Binder variants against a winged helix DNA-binding protein

The target is a winged helix DNA-binding protein from Actinomycetes.

Target sequence: MTGVPQLDPVIHAQARLRVTATLATLCEGDRITFPRLQELLDMTAGNLSTHLRKLEEAGYVVITKAHERRTPVTYAELTRAGRRAFEDYTAALRSLLAPDAATGDPVGTDGLGADRDAAENGTRR

Starting binder sequence: SSRIYRRHKRILFRFFRGQPEVLRRVLELGERGELTEESRAELGIHPAAGDALSELVEAHRRLGQ

Predicted starting complex, target first:
């Protein structure tokens, strides 16, 4: 009960979590067409539509219906609130994976720190 | 797309910060279809997180195809 972090029930749902995580991989301000999102997730159109509607009702996703060269096109995009909710969800979920991981106490060299972007000048490429 | 795949992998790394061996094992089990309630429990994964983790691992696998 109180010892388990609250997992946002809009995000903490089987396929809806997959939808939210995939949208979170896009840069802020980017949107994706419904068919492309469907392809990435390997979902039926009805299943994807239902989950996007629930995310939209929560304020986490914006769905835009437009026309491209007179063809109807549906776009989906995470809102700022949706991005924050997903970040909060990932923090809550991480705390449940193992108590030692939640404390963030490093156990010597773990390899994940070998590529320290923040420690250098952020060079990449 | 390889950009989405890499960013999704970074999401998974955040879940297992400080436990890279657990992440490796989870991904291996996912590839074999063996990321079960039992195998997740053996790795110390809290039951409330288990189904969510399995969903994310499957999404990552799909993105890499």
């Amino acid at each position: 009960m109180t010892g388990v972090p609250q997992l946002d029930p809009v995000i903490h749902a089987q396929a809806r979590l997959r939808v939210t995580a995939t949208l979170a991989t896009l840069c802020e301000g980017d949107r994706i067409t419904f068919p492309r999102l469907q392809e990435l997730l390997d979902m039926t159109a009805g299943n994807l539509s239902t989950h996007l509607r629930k995310l939209e009702e929560a304020g986490y996703v914006v769905i835009t219906k437009a026309h491209e060269r007179r063809t109807p096109v549906t776009y989906a995009e995470l809102t700022r609130a949706g991005r924050r909710a997903f970040e909060d969800y990932t923090a809550a979920l991480r705390s449940l994976l193992a108590p030692d991981a939640a404390t963030g106490d490093p156990v010597g060299t773990d390899g994940l720190g070998a590529d320290r972007d923040a420690a250098e000048n952020g060079t990449r490429r | 797309s390889s950009r989405i795949y890499r960013r999704h992998k970074r999401i998974l790394f955040r879940f297992f910060r400080g436990q890279p061996e657990v992440l490796r094992r989870v991904l291996e089990l996912g590839e074999r279809g063996e990321l079960t309630e039992e195998s997740r429990a053996e790795l110390g994964i809290h039951p409330a997180a288990g189904d969510a983790l399995s969903e994310l691992v499957e999404a990552h696998r799909r993105l890499g195809q």

Every structure and binding outcome described here comes from computation, and none from experiment.

The first mutant, p.Ala48Leu in binder helix 4, scores about level with the starting design, which remains the incumbent. Alanine only grazes target Val4, Leu7, His12 and Leu96, and leucine does no more despite its extra bulk. Elsewhere, binder Arg62 stops packing against target Asp42.

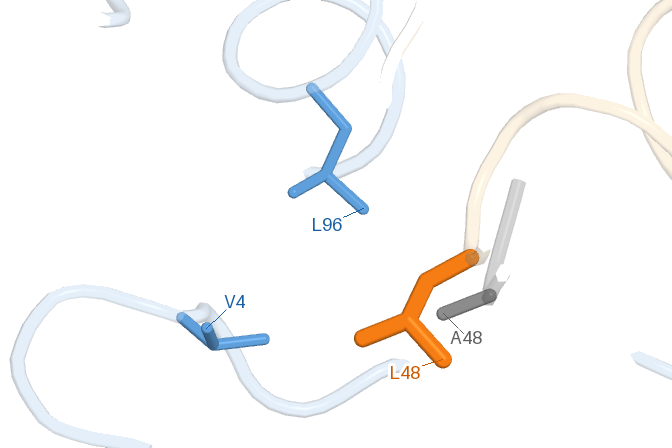
The p.Ala48Leu site, with the old side chain in gray, the new one in orange and target Val4 and Leu96 in blue. Throughout, dashed lines are the polar contacts of just the one model drawn; the description keeps to bonds found in a majority of the models.

In binder helix 1, p.Phe15Glu is predicted to weaken binding and is set aside. The phenylalanine lies against target Thr90, Leu93 and Leu97, whereas the glutamate mutant cannot be placed reliably on the target. A likely reason is the cost of burying a charge against this largely nonpolar patch.

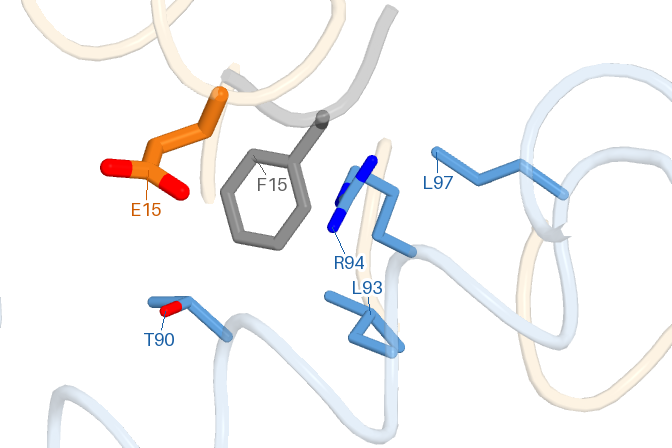
The p.Phe15Glu mutant laid onto the earlier design's pose, with target Thr90, Leu93, Arg94 and Leu97.

At the same position, p.Phe15Asn scores below the incumbent. Asparagine touches target Thr90 and hydrogen bonds to it, but gives up both leucines. Binder Ala49 also loses target Leu93, and binder Arg62 its packing with target Asp42. Even without a charge, a polar side chain seems a poor exchange for hydrophobic contact here.

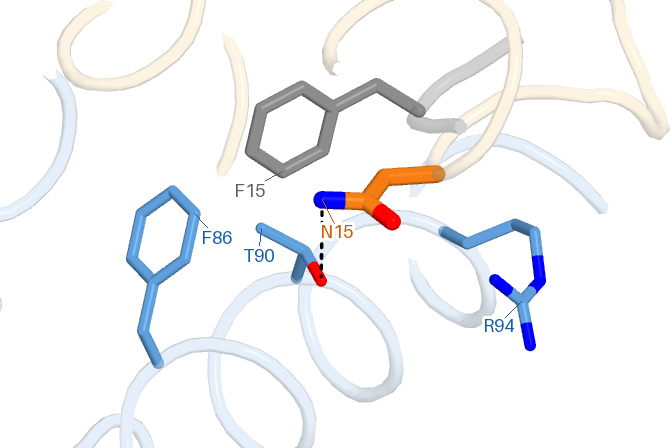
The p.Phe15Asn site with target Phe86, Thr90 and Arg94, the old binder laid onto the new pose.

The loop mutant p.Gly18Tyr is predicted to bind far worse. Binder Gly18 has no consistent contact with the target, and the mutant has no dependable bound model, so contacts do not explain the loss. The loop may need a backbone conformation that glycine adopts more easily than tyrosine.

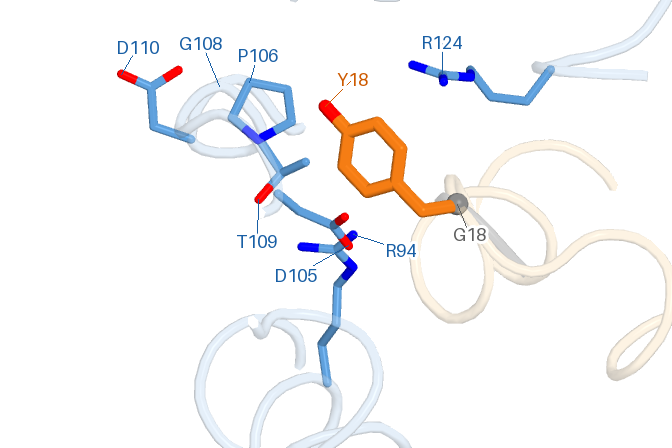
The p.Gly18Tyr site, with target residues including Arg94, Asp105, Pro106 and Arg124.

In another binder loop, p.Ile45Tyr scores far below the incumbent. Isoleucine rests on target Leu97, and with tyrosine the binder's placement becomes uncertain. The larger ring and its hydroxyl may not fit a site that suits a compact aliphatic group.

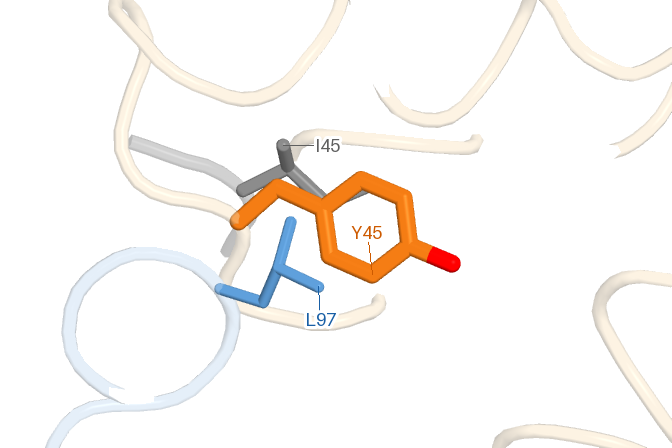
The p.Ile45Tyr site beside target Leu97.

The helix 4 mutation p.Glu55Ala is predicted to strengthen binding, and this mutant becomes the incumbent. Glutamate packs against target Gln14 and Arg18 but forms no salt bridge with the arginine, while alanine keeps only the Gln14 contact. Plausibly, the change removes a carboxylate that is partly shielded from water and gets little in return. A nearby opposite charge does not guarantee a useful pairing.

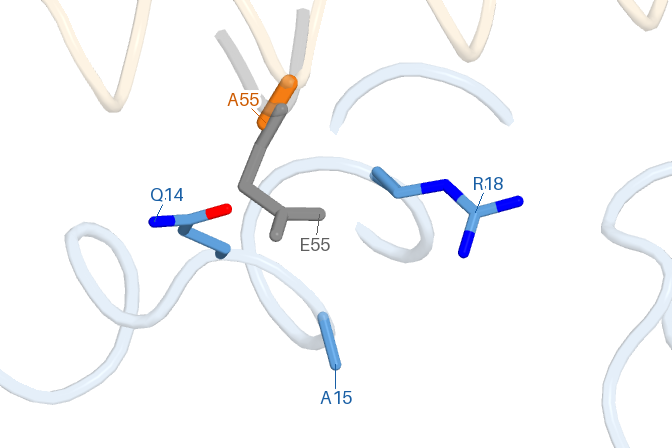
The p.Glu55Ala site with target Gln14, Ala15 and Arg18.

With Ala55 carried forward, the binder loop mutation p.Arg17Glu is predicted to be neutral and is not kept. The original arginine sits near the like charge of target Arg94. Glutamate packs against that residue and forms a salt bridge with it, and the pose shifts. The improved charge pairing brings no clear gain, perhaps because water screens charges at this site.

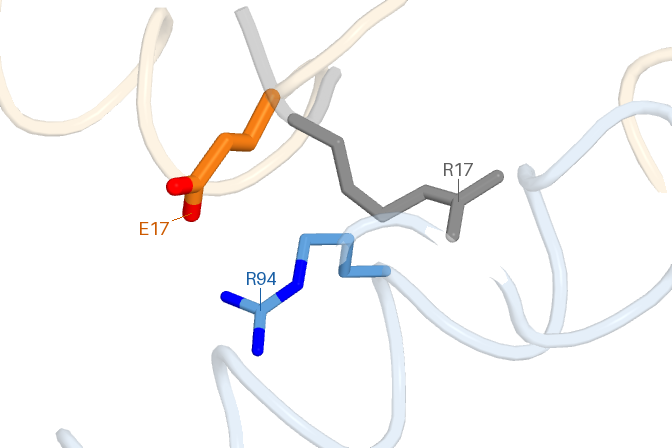
The p.Arg17Glu site and target Arg94, with the old binder laid onto the new pose.

The mutation p.His46Tyr is predicted to be strongly deleterious. In the incumbent, this loop histidine lies against target Leu96, but the mutant yields no trustworthy bound arrangement. Tyrosine may be too long for the space, although a single substitution cannot separate size from other properties of histidine.

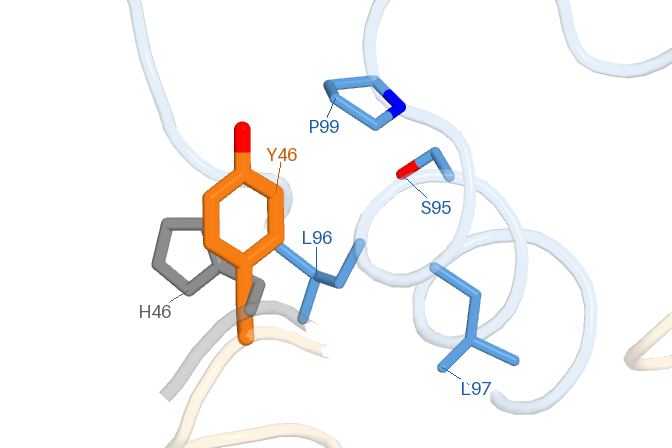
The p.His46Tyr site with target Ser95, Leu96, Leu97 and Pro99.

Back in helix 4, p.Ala59Gln scores far above the incumbent and takes its place. Alanine simply touches target Arg18. Glutamine keeps that contact, reaches target Leu41, and hydrogen bonds to both Arg18 and the backbone of target Leu40. Elsewhere, binder Gln19 gains contact with target Ala98. The benefit probably comes from an amide that can both donate and accept hydrogen bonds, on a side chain long enough to reach these partners.

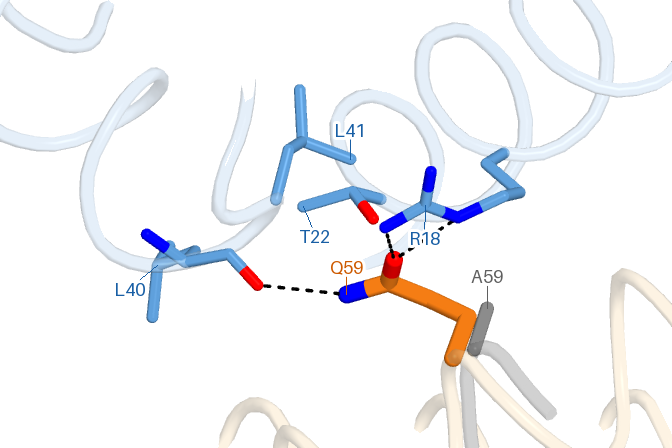
The p.Ala59Gln site with target Arg18, Thr22, Leu40 and Leu41.

On the binder now carrying Ala55 and Gln59, p.Glu42Arg leaves predicted binding about the same, and the incumbent stands. The pose shifts, but neither side chain at this helix 3 position holds a steady contact with the target, which may be why the charge reversal matters so little.

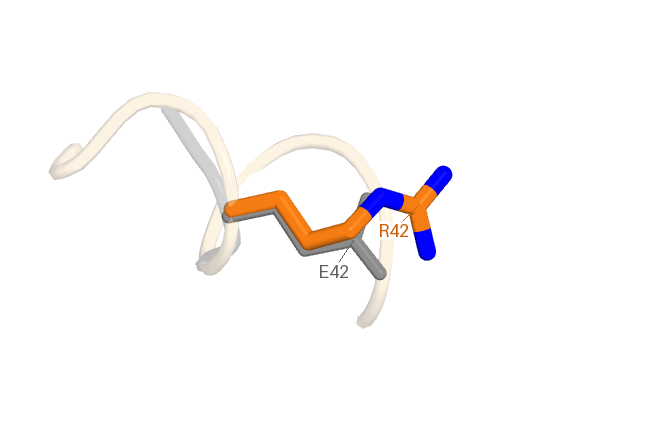
The p.Glu42Arg site, with the old binder laid onto the new pose and no target residue near enough to draw.

The loop mutation p.Ile45Glu is predicted to weaken binding greatly. In this incumbent the isoleucine only brushes target Leu97, yet the glutamate mutant has no reliable docked position. So light a contact hardly explains so large a loss. Since tyrosine also fares badly, isoleucine's shape and nonpolar character may support the binder's own loop as well as the interface.

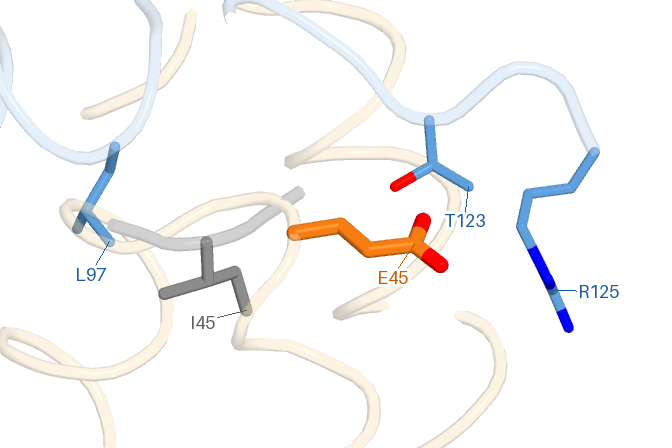
The p.Ile45Glu mutant laid onto the earlier design's pose, with target Leu97, Thr123 and Arg125.

With p.Ala49Leu in helix 4, the design is predicted to bind worse. Both side chains sit against target Leu93, Leu96 and Leu97, so leucine adds no new partner. Meanwhile, binder Phe16 loses target Leu97 and binder Gln19 loses target Ala98. This suggests that alanine already fills the space, and that more bulk props the neighboring surfaces apart.

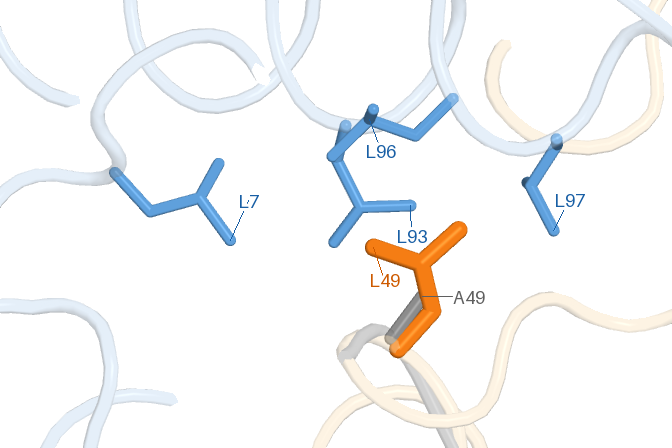
The p.Ala49Leu site with target Leu7, Leu93, Leu96 and Leu97, the old binder laid onto the new pose.

The helix 2 mutant p.Arg25Lys scores on a par with the incumbent and is not carried forward. Neither residue engages the target consistently, and the positive charge is preserved. Binder Arg14 gains contact with target Thr90 while binder Gln19 parts from target Ala98, with no evident net effect.

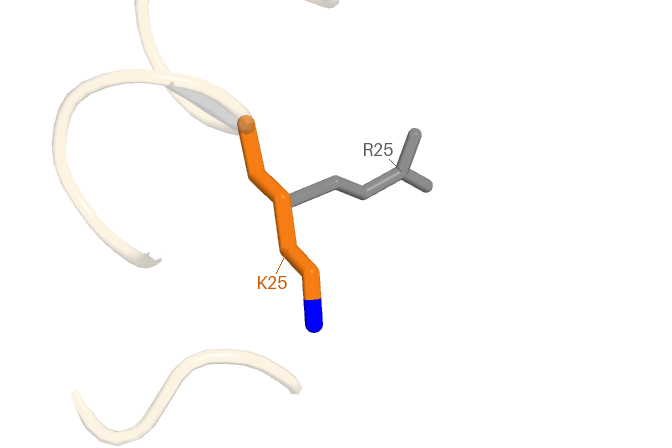
The p.Arg25Lys site, with the old binder laid onto the new pose and no target residue within drawing range.

In helix 1, p.Phe15Leu is predicted to be beneficial and joins Ala55 and Gln59 in a new incumbent. Leucine retains the contacts with target Thr90, Leu93 and Leu97 and adds target Arg94. As the pose shifts, binder Gln19 moves from target Ala98 to Pro99, and binder Gln59 gains a hydrogen bond to target Thr22 while leaving target Leu41. Unlike glutamate and asparagine, leucine keeps the position hydrophobic, and it may let the binder settle more comfortably than the rigid ring does.

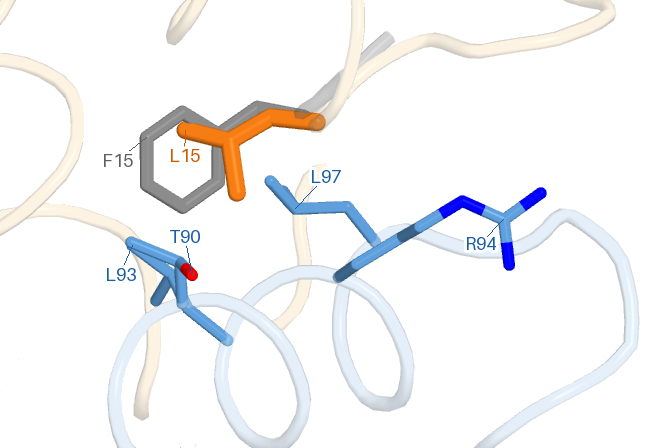
The p.Phe15Leu site with target Thr90, Leu93, Arg94 and Leu97.

One residue along, p.Phe16Val scores below the incumbent. Phenylalanine reaches target Leu97, whereas valine makes no lasting target contact. The pose shifts and binder Arg17 meets target Ala98, but binder Arg14 loses its backbone hydrogen bond to target Arg94. Binder Gln19 also loses its hydrogen bond to the target Leu97 backbone and its contact with target Pro99. Valine is probably too short, and its branching near the backbone may also suit the helix less well.

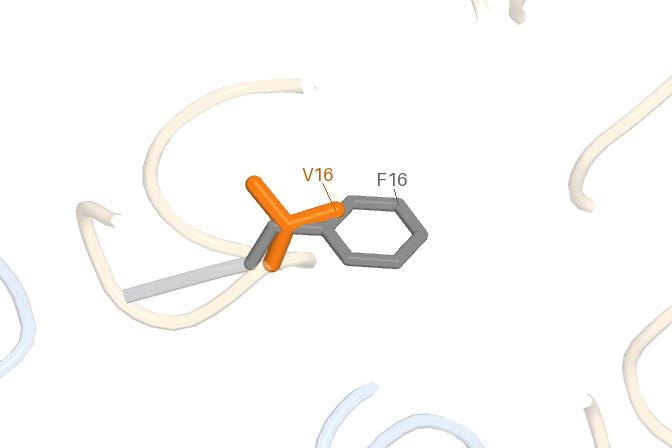
The p.Phe16Val site, with the old binder laid onto the new pose and no target residue close enough to show.

The loop mutation p.Arg17Pro is predicted to be neutral, so the incumbent is unchanged. Proline keeps the contact with target Arg94 and removes the like charge beside it, but binder Arg14 loses its backbone hydrogen bond to that residue. These effects may cancel, though the similar result with glutamate suggests that charge at binder position 17 counts for little.

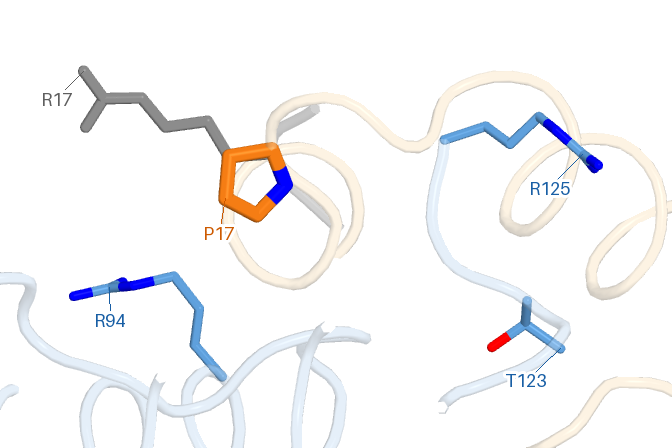
The p.Arg17Pro site with target Arg94, Thr123 and Arg125.

The best design overall carries p.Phe15Leu, p.Glu55Ala and p.Ala59Gln. It is predicted to bind far better than the starting design, and its interface is modelled with confidence.

Final binder sequence: SSRIYRRHKRILFRLFRGQPEVLRRVLELGERGELTEESRAELGIHPAAGDALSALVEQHRRLGQ

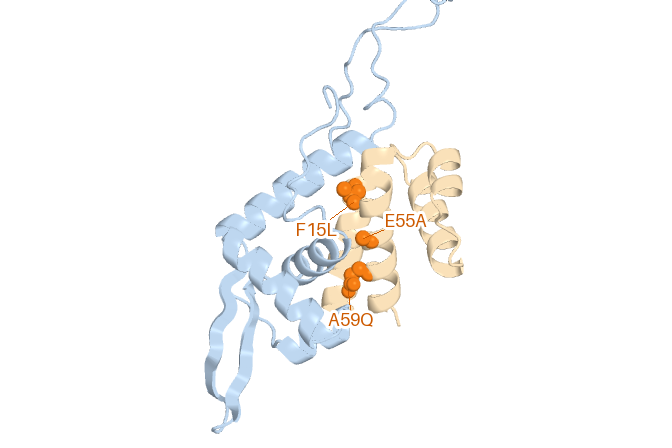
The whole final complex, with the target in pale blue, the binder in pale orange and the side chains that differ from the start as orange spheres.

The predictions favor a binder that covers target Leu93, Leu96 and Leu97 with closely fitted, mostly nonpolar side chains. On the binder, that means a hydrophobic residue at 15, with leucine ahead of phenylalanine, along with the reach of Phe16 and the small size of Ala49. Binder Ile45 and His46 border the same patch and are best retained, as is Gly18 in the other loop.

Around target Gln14 and Arg18, the predictions favor a small, uncharged residue at binder position 55 and glutamine at 59, which hydrogen bonds to target Arg18, Thr22 and the Leu40 backbone. The modelled interface also includes binder Ile4, Arg7 and His8 against target Thr25, binder Ile11, Leu56 and Leu63 against target Phe86, Leu17 and Leu40 respectively, and a salt bridge from binder Arg62 to target Asp42. Preferences at those positions are untested.

The binder changes that the predictions disfavor are charged or polar residues at 15, valine at 16, leucine at 49, glutamate at 45, and tyrosine at 18, 45 or 46. The substitutions tried at 17, 25, 42 and 48 make little predicted difference, even when one adds a salt bridge to target Arg94.